Side-chain replacements in a nanobody against the transcriptional regulator YqjI

Target, bacterial YqjI: MNSQLFAGTLEMLILELVSEGPTYGYEITQQVTNRSSNEFELKEGSLYPALHKMQRKKLLKSFWREVDGRRRKYYELTIQGQKALNEKRQEWKQFSSAIDRILGAQSGLA

Starting nanobody: EVQLVESGGGLVQPGGSLRLSCAASGFTFQYKFMSWVRQAPGKGLEWIGTIDYDGDRDYNPSLKSLVTISRDNSKNTLYLQMNSLRAEDTATYYCAAHRGDFPVIGSFGMAYWGQGTTVTVSS

Modelled complex:
């Protein structure tokens, strides 16, 4: 998998997963793997720097919670985070459509 | 190799204060969840508190008023400040680096551990 392409979408993927409700780091890694059918692997060495950066940008906030005897750091989306997600979804649509048009035009020449 | 080396333990009188240090190497310290844990002689492990990569702290409620956890990412060092020490605070104190966000003790605990430093509170 191309690491630059994955890195460029990581913030959008995290925003999407957190937008579904408060979640924690390990769950984020599992959801990225599961929803991508194992195409993406998100490791703690990439995850926590990204979460730290997103918190500094005020896209996420966090709190400690105990669920079923397990104390974990949970993350939730801020209003700024939801706005960023909406913008990133729109940017992705435009980008992916442009790429598809170029690839489809080249495919049509065969 | 992950290494955690605690220091600062020793003999202290009741009511005294002590600051423990944990020197870390072999990993990117600034992004790790870090914890202090203690074990009194003949007892099980007791979680003291956890500090995250942003400096946000979560403490054992029974110890919260007696301890302060801090970190200095420029020195790769974790600290435990203890005040108003009592004989029951006599224990070996361990520094632990979490694997991801897993707890450090219990049935789901996953961590790298230091060797501990002994604190004895005695009159």
């Amino acid at each position: 998998m191309n690491s630059q392409l994955f890195a460029g979408t990581l913030e959008m993927l995290i925003l999407e997963l957190v937008s579904e409700g408060p979640t924690y780091g390990y769950e984020i890694t599992q959801q990225v793997t599961n929803r991508s059918s194992n195409e993406f692997e998100l490791k703690e060495g990439s995850l926590y720097p990204a979460l730290h950066k997103m918190q500094r940008k005020k896209l996420l906030k966090s709190f400690w919670r105990e669920v079923d005897g397990r104390r974990r750091k949970y993350y939730e989306l801020t209003i700024q985070g939801q706005k960023a997600l909406n913008e990133k979804r729109q940017e992705w649509k435009q980008f992916s459509s442009a790429i598809d048009r170029i690839l489809g035009a080249q495919s049509g020449l065969a | 190799e992950v290494q955690l080396v605690e220091s600062g333990g020793g003999l202290v009188q009741p009511g005294g204060s002590l600051r423990l240090s944990c020197a870390a190497s072999g990993f990117t310290f600034q992004y790790k969840f870090m914890s202090w844990v203690r074990q009194a002689p003949g007892k099980g492990l007791e979680w003291i508190g956890t500090i995250d990569y942003d400096g946000d702290r979560d403490y054992n409620p029974s110890l919260k008023s007696l301890v302060t956890i801090s970190r200095d990412n420029s020195k790769n060092t974790l600290y435990l400040q203890m005040n108003s020490l009592r004989a029951e605070d006599t224990a070996t104190y361990y520094c632990a680096a979490h694997r991801g966000d897993f707890p450090v003790i219990g049935s789901f605990g996953m961590a790298y551990w230091g060797q501990g430093t002994t604190v004895t509170v005695s009159s």

The site spans target helices bearing Tyr26, Glu44, Tyr48 and His52, and strands bearing Trp64 and the basic run from Arg70 to Lys73. The binder's CDR1 lies against target Tyr48, its aspartate-rich CDR2 meets Trp64, Arg71 and Lys73, and its CDR3 reaches Tyr26 and Glu44. Numbering is sequential along each chain and follows no antibody scheme. All structures and outcomes here are computed predictions, untested by experiment. Each round is compared with the reference, the best design so far, and all replacements are in the binder.

1. The predicted outcome of Arg57Val + Asp101Asn is a large loss of binding. In the reference, Arg57 only grazes target Trp64, while Asp101 in CDR3 hydrogen-bonds to the backbone of target Gly25 and Tyr26 and forms a salt bridge with Arg72. The variant cannot be placed reliably on the target. Losing the charge at 101 is a plausible cause, though the two replacements are not separated.

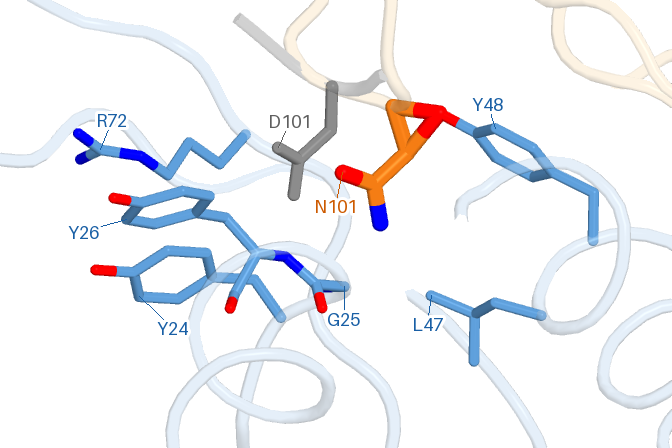
Asp101Asn near target Gly25, Tyr26 and Arg72, with the old side chain gray, the new one orange and target residues blue. Only one of the repeated predictions is pictured each time, with dashes for its possible hydrogen bonds; a bond that most other predictions lack is treated as absent in the text.

2. The binder with Gln30Arg + Arg57Thr is predicted to outbind the reference. Gln30 in CDR1 has no lasting contact, and Arg30 just brushes target His52. In CDR2, Thr57 grazes target Trp64 much as arginine does. These marginal contacts do not explain the gain. Both replacements are carried forward.

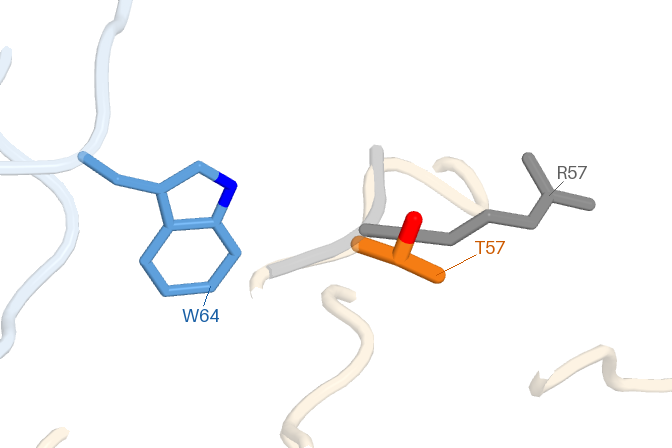
Arg57Thr beside target Trp64.

3. Mutant Arg30Asn + Tyr31Trp + Tyr53Val + Asp58Leu; modelled binding is greatly diminished. In the reference, Tyr31 rests against target Tyr48, Pro49 and His52, Tyr53 hydrogen-bonds to target Gln55 and Tyr75, and Asp58 pairs with target Arg71. No dependable complex emerges. Valine and leucine cannot supply those polar bonds, and tryptophan may crowd the helix.

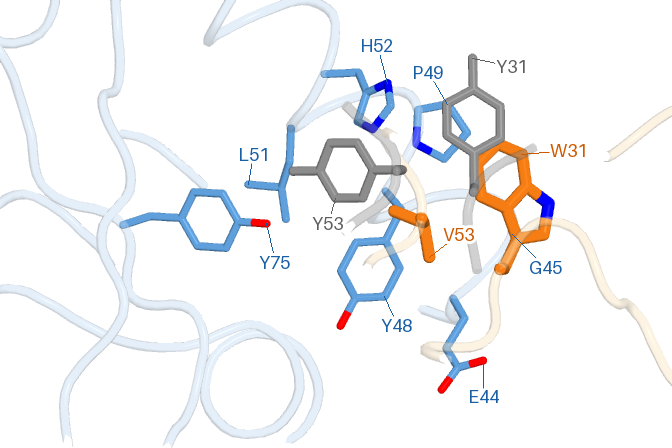
Tyr31Trp + Tyr53Val with target Tyr48, Pro49, His52 and Tyr75.

4. The computed outcome of Phe33Arg is a large loss of binding. Phe33 in CDR1 sits against target Tyr48, Trp64 and Lys73, bridging helix and strands. With arginine, the binder's placement becomes uncertain. The likely reading is that this spot suits a nonpolar ring and tolerates a positive charge beside target Lys73 poorly.

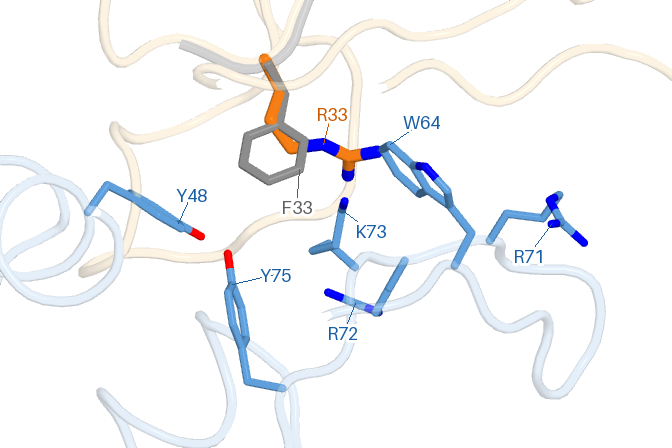
Phe33Arg laid onto the reference pose, among target Tyr48, Trp64 and Lys73.

5. The binder with Lys32Arg + Tyr53Phe + Asp101Asn + Phe102Trp is predicted to underperform the reference badly. Each replacement looks conservative, yet together they leave no credible binding mode. Position 53 loses the hydroxyl suited to bonding with target Gln55 and Tyr75, and 101 loses the charge facing target Arg72. Larger side chains also replace Lys32, which pairs with target Glu44, and Phe102, which leans on target Tyr26. Their separate costs are unknown.

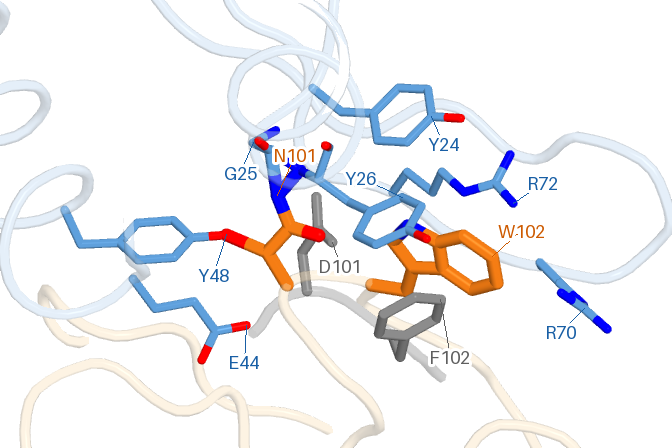
Asp101Asn + Phe102Trp near target Tyr26, Arg70 and Arg72.

6. Mutant Thr50Ala + Asp52Tyr + Asp54Gln + Ser107Asp; predicted binding is sharply diminished. In the reference CDR2, Thr50 and Asp52 lie against target Trp64, Asp52 pairs with target Lys73, and Asp54 hydrogen-bonds to target His52. Ser107 in CDR3 has no stable contact. The variant has no reliable placement, perhaps because it disturbs both packing and charge pairing around target Trp64.

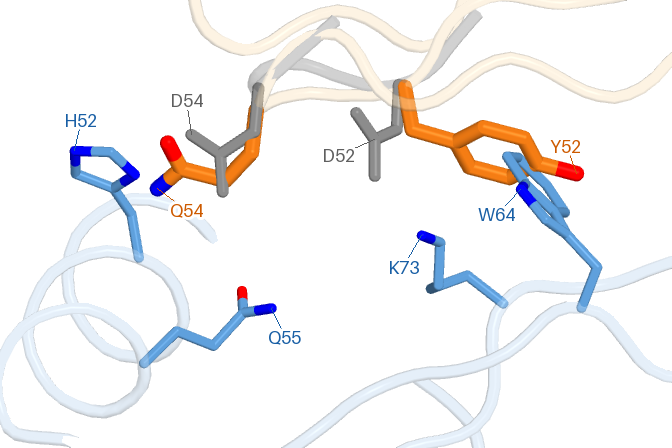
Asp52Tyr + Asp54Gln laid onto the reference pose, with target His52, Gln55, Trp64 and Lys73.

7. The predicted outcome of Asp58Gln is a large loss of binding. Asp58 in CDR2 nestles against target Trp64 and Arg71 and forms a salt bridge with the arginine. Glutamine is longer and neutral, and no trustworthy complex results. This single replacement suggests that polarity alone is insufficient, and that aspartate's charge, its short reach or both matter.

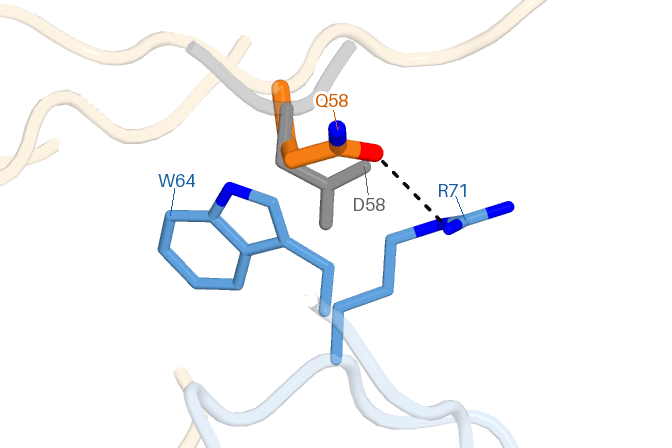
Asp58Gln beside target Trp64 and Arg71.

8. The binder with Arg30Ser + Asp52Ser + Tyr53Leu + Phe102Met is expected to fall far below the reference. It gives up the carboxylate paired with target Lys73, the phenol lying on target Tyr48 and His52, and the ring against target Tyr26, along with the light touch of Arg30. Any of these could contribute, and the new contacts cannot be modelled with confidence.

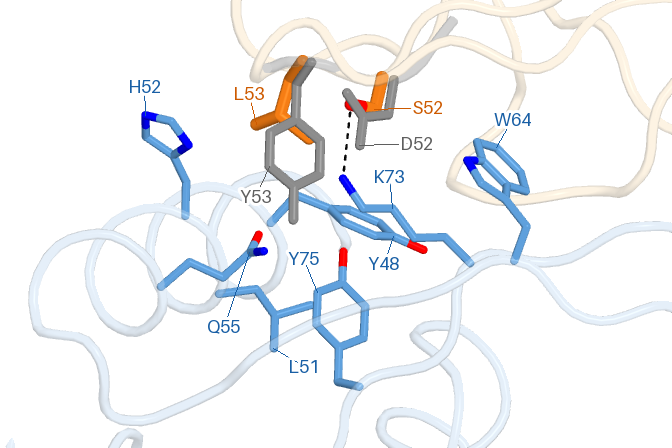
Asp52Ser + Tyr53Leu with target Tyr48, His52, Trp64 and Lys73.

9. Mutant Lys32Asn + Asp58Tyr + Asp101Gln + Pro103Glu; computed binding is greatly diminished. Neutral side chains replace the partners of target Glu44, Arg71 and Arg72, and CDR3 loses the proline resting on target Arg70. The variant finds no convincing orientation. The new acid at 103 apparently cannot make up for what is removed.

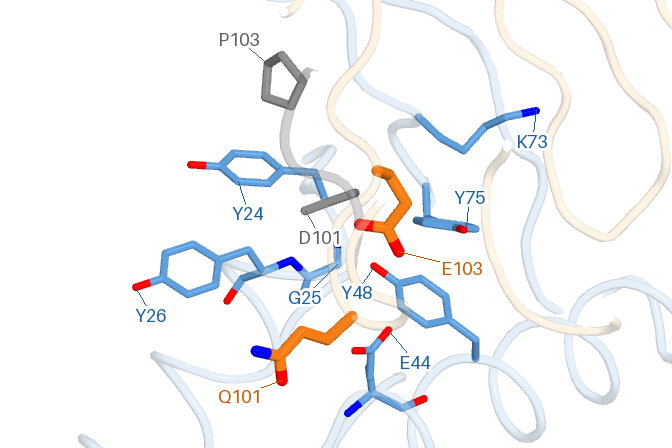
Asp101Gln + Pro103Glu laid onto the reference pose, with target Tyr24, Gly25, Tyr26 and Tyr48.

10. The predicted outcome of Tyr31Arg + Tyr53Thr + Asp58Glu + Phe102Leu is a large loss of binding. Aromatic rings covering target Tyr48, His52 and Tyr26 are removed, and the complex is no longer well defined. Glu58 keeps the charge that suits target Arg71 on a longer side chain, but cannot be judged amid the other replacements.

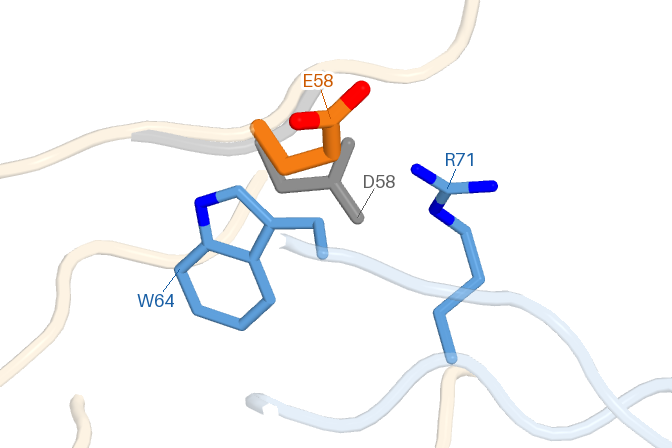
Asp58Glu laid onto the reference pose, beside target Trp64 and Arg71.

11. The binder with Arg30Gln + Thr57Arg + Phe102Tyr + Gly106Asp is predicted to underperform the reference by a wide margin. The first two replacements undo round 2. Tyr102 lies on target Tyr26 as phenylalanine does, and position 106 has no steady contact before or after. Elsewhere, binder Asp52 loses its packing against target Trp64. These small shifts explain little, though replacing a glycine might restrict the shape of CDR3.

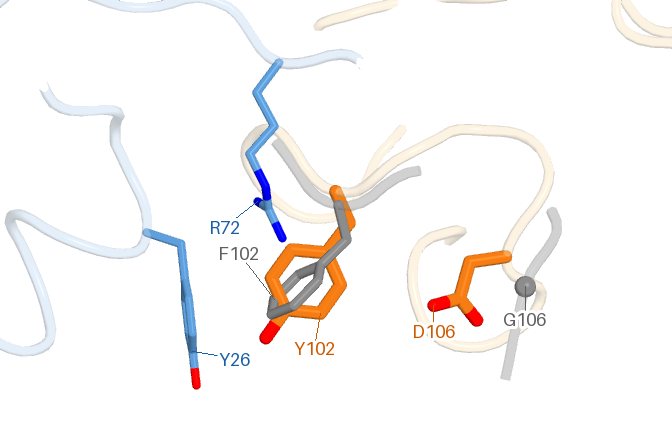
Phe102Tyr + Gly106Asp with target Tyr26 and Arg72.

12. Mutant Tyr31Phe; predicted binding is enhanced. Either ring at this CDR1 position sits against target Tyr48, Pro49 and His52, so the hydroxyl appears unnecessary for that packing. The unchanged contacts do not show why phenylalanine does better. This variant becomes the reference.

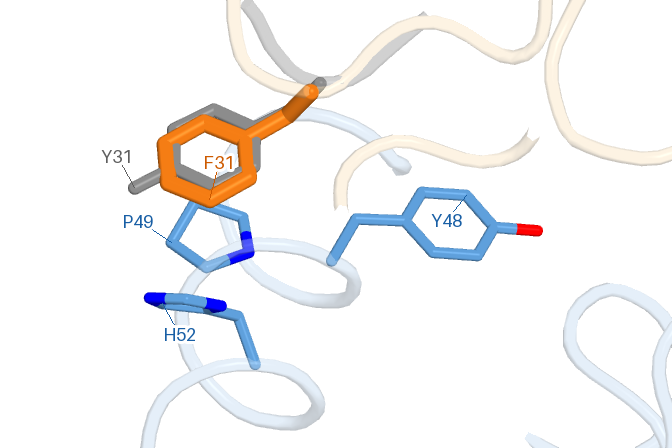
Tyr31Phe against target Tyr48, Pro49 and His52.

13. The modelled outcome of Phe31Tyr + Gly100Phe + Phe102Thr + Ser107Gly is a gain in binding. Gly100 in CDR3 offers only a backbone hydrogen bond to target Glu44. Phe100 keeps it and sets its ring among target Tyr26, Thr29, Lys43, Glu44, Leu47 and Tyr48. The smaller Thr102 still meets target Tyr26, and binder Asp101 gains packing against target Tyr24. The restored Tyr31 keeps the same partners, and 107 still has none. The new ring is a plausible source of the gain, but this round does not isolate it. All four replacements are carried forward.

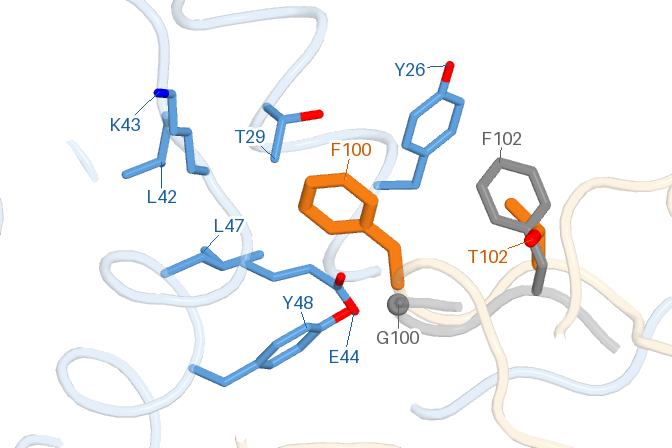
Gly100Phe + Phe102Thr with target Tyr26, Thr29, Glu44, Leu47 and Tyr48.

14. The binder with Arg99Phe + Phe100Gly is predicted to trail the reference badly. In effect, the ring moves one place back along CDR3. Arg99 skims target Tyr26 and Glu44, Phe99 skims only Glu44, and Gly100 retains just its backbone bond. Binder Thr102 loses its packing with target Tyr26, while Asp101 settles against target Gly25. A ring at 99 seems unable to reach the surface covered from 100.

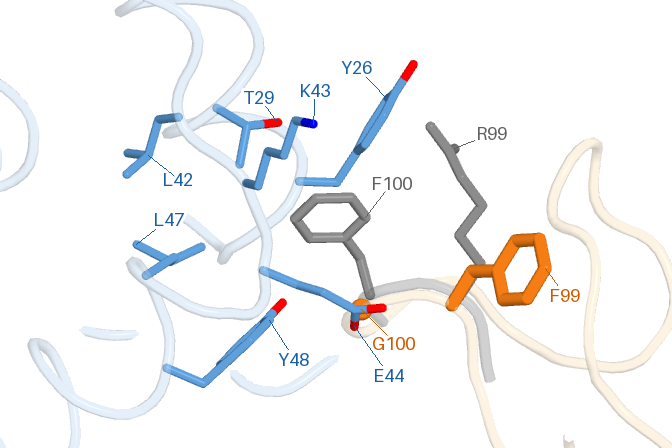
Arg99Phe + Phe100Gly with target Tyr26, Lys43, Glu44 and Leu47.

15. Mutant Pro103Gln; expected binding is strongly diminished. Pro103 rests on target Arg70, whereas glutamine loses that contact and only brushes target Arg71. Proline also restricts the backbone, so the cost may reflect both lost packing and a looser CDR3.

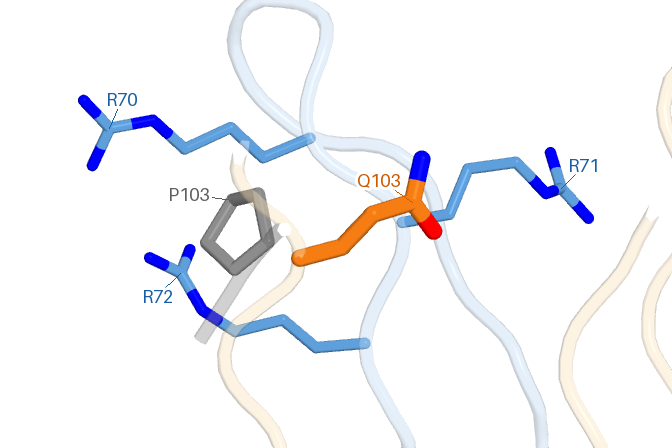
Pro103Gln near target Arg70, Arg71 and Arg72.

16. The predicted outcome of Tyr53His is a large loss of binding. Histidine still meets target Tyr48, but loses tyrosine's packing with target His52 and its hydrogen bonds to Gln55 and Tyr75. Neighbors change too: binder Tyr31 and Asp52 lose packing with target His52 and Lys73, respectively, while Asp54 gains it with His52. The smaller ring is probably too short to reach the polar partners.

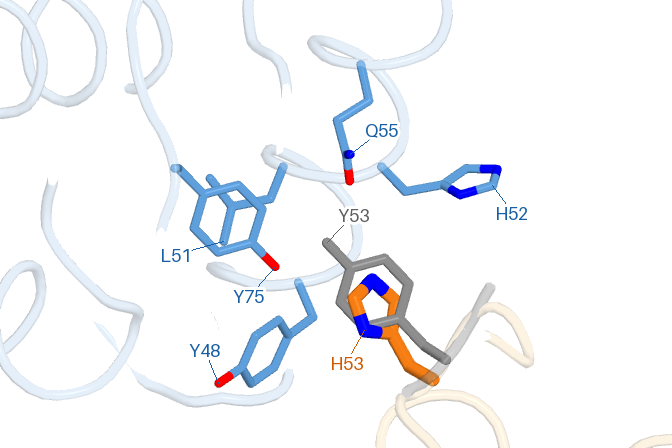
Tyr53His among target Tyr48, His52, Gln55 and Tyr75.

17. The binder with Phe100Gly is computed to underperform the reference severely. The backbone bond to target Glu44 survives, but all the ring's packing disappears. Binder Thr102 loses its hold on target Tyr26, and Asp101 trades packing with target Tyr24 for Gly25. This single replacement shows that the reference depends on Phe100, probably both for covering target surface and for positioning the adjoining loop.

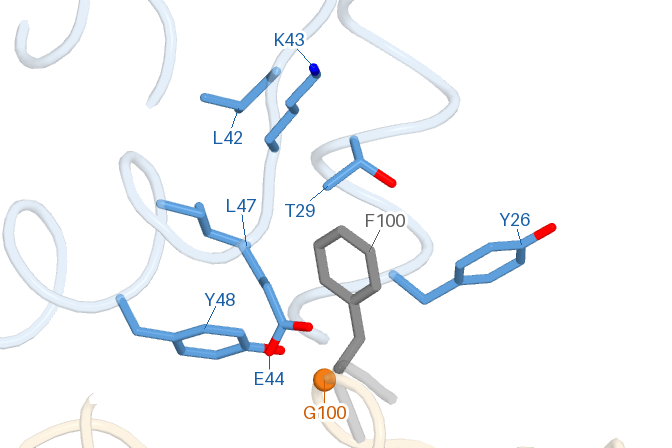
Phe100Gly with target Tyr26, Thr29, Glu44, Leu47 and Tyr48.

The best design is the one from round 13, which differs from the start by Gln30Arg + Arg57Thr + Gly100Phe + Phe102Thr + Ser107Gly. It is predicted to bind far better than the starting nanobody. Its interface is modelled with confidence and includes a hydrogen bond from the Thr57 backbone to target Trp64.

Final nanobody: EVQLVESGGGLVQPGGSLRLSCAASGFTFRYKFMSWVRQAPGKGLEWIGTIDYDGDTDYNPSLKSLVTISRDNSKNTLYLQMNSLRAEDTATYYCAAHRFDTPVIGGFGMAYWGQGTTVTVSS

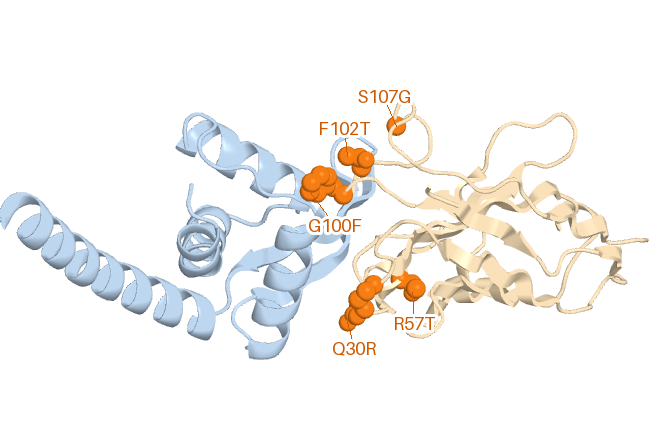
The whole final complex, with the target pale blue, the binder pale orange and side chains that differ from the start as orange spheres.

The predictions favor a binder that covers the target's helices with aromatic rings. Single replacements support Phe100 between target Tyr26 and Leu47, Phe33 between target Tyr48 and Trp64, and Tyr53 reaching target Gln55 and Tyr75. Position 31 accepts tyrosine or phenylalanine, with phenylalanine ahead in the only direct comparison. Position 102 can keep its contact without a ring.

Along the target's basic strands, the predictions favor compact side chains: acidic Asp58 against Arg71 and rigid Pro103 against Arg70. Binder Asp52 and Asp56 pair with target Lys73, Asp101 bonds to the target backbone at Gly25 and Tyr26, and Lys32 pairs with target Glu44. These look worth keeping, although none is tested alone. The models disfavor arginine at 33, a neutral amide at 58, a shorter ring at 53, a flexible glutamine at 103, and removing or shifting the ring at 100.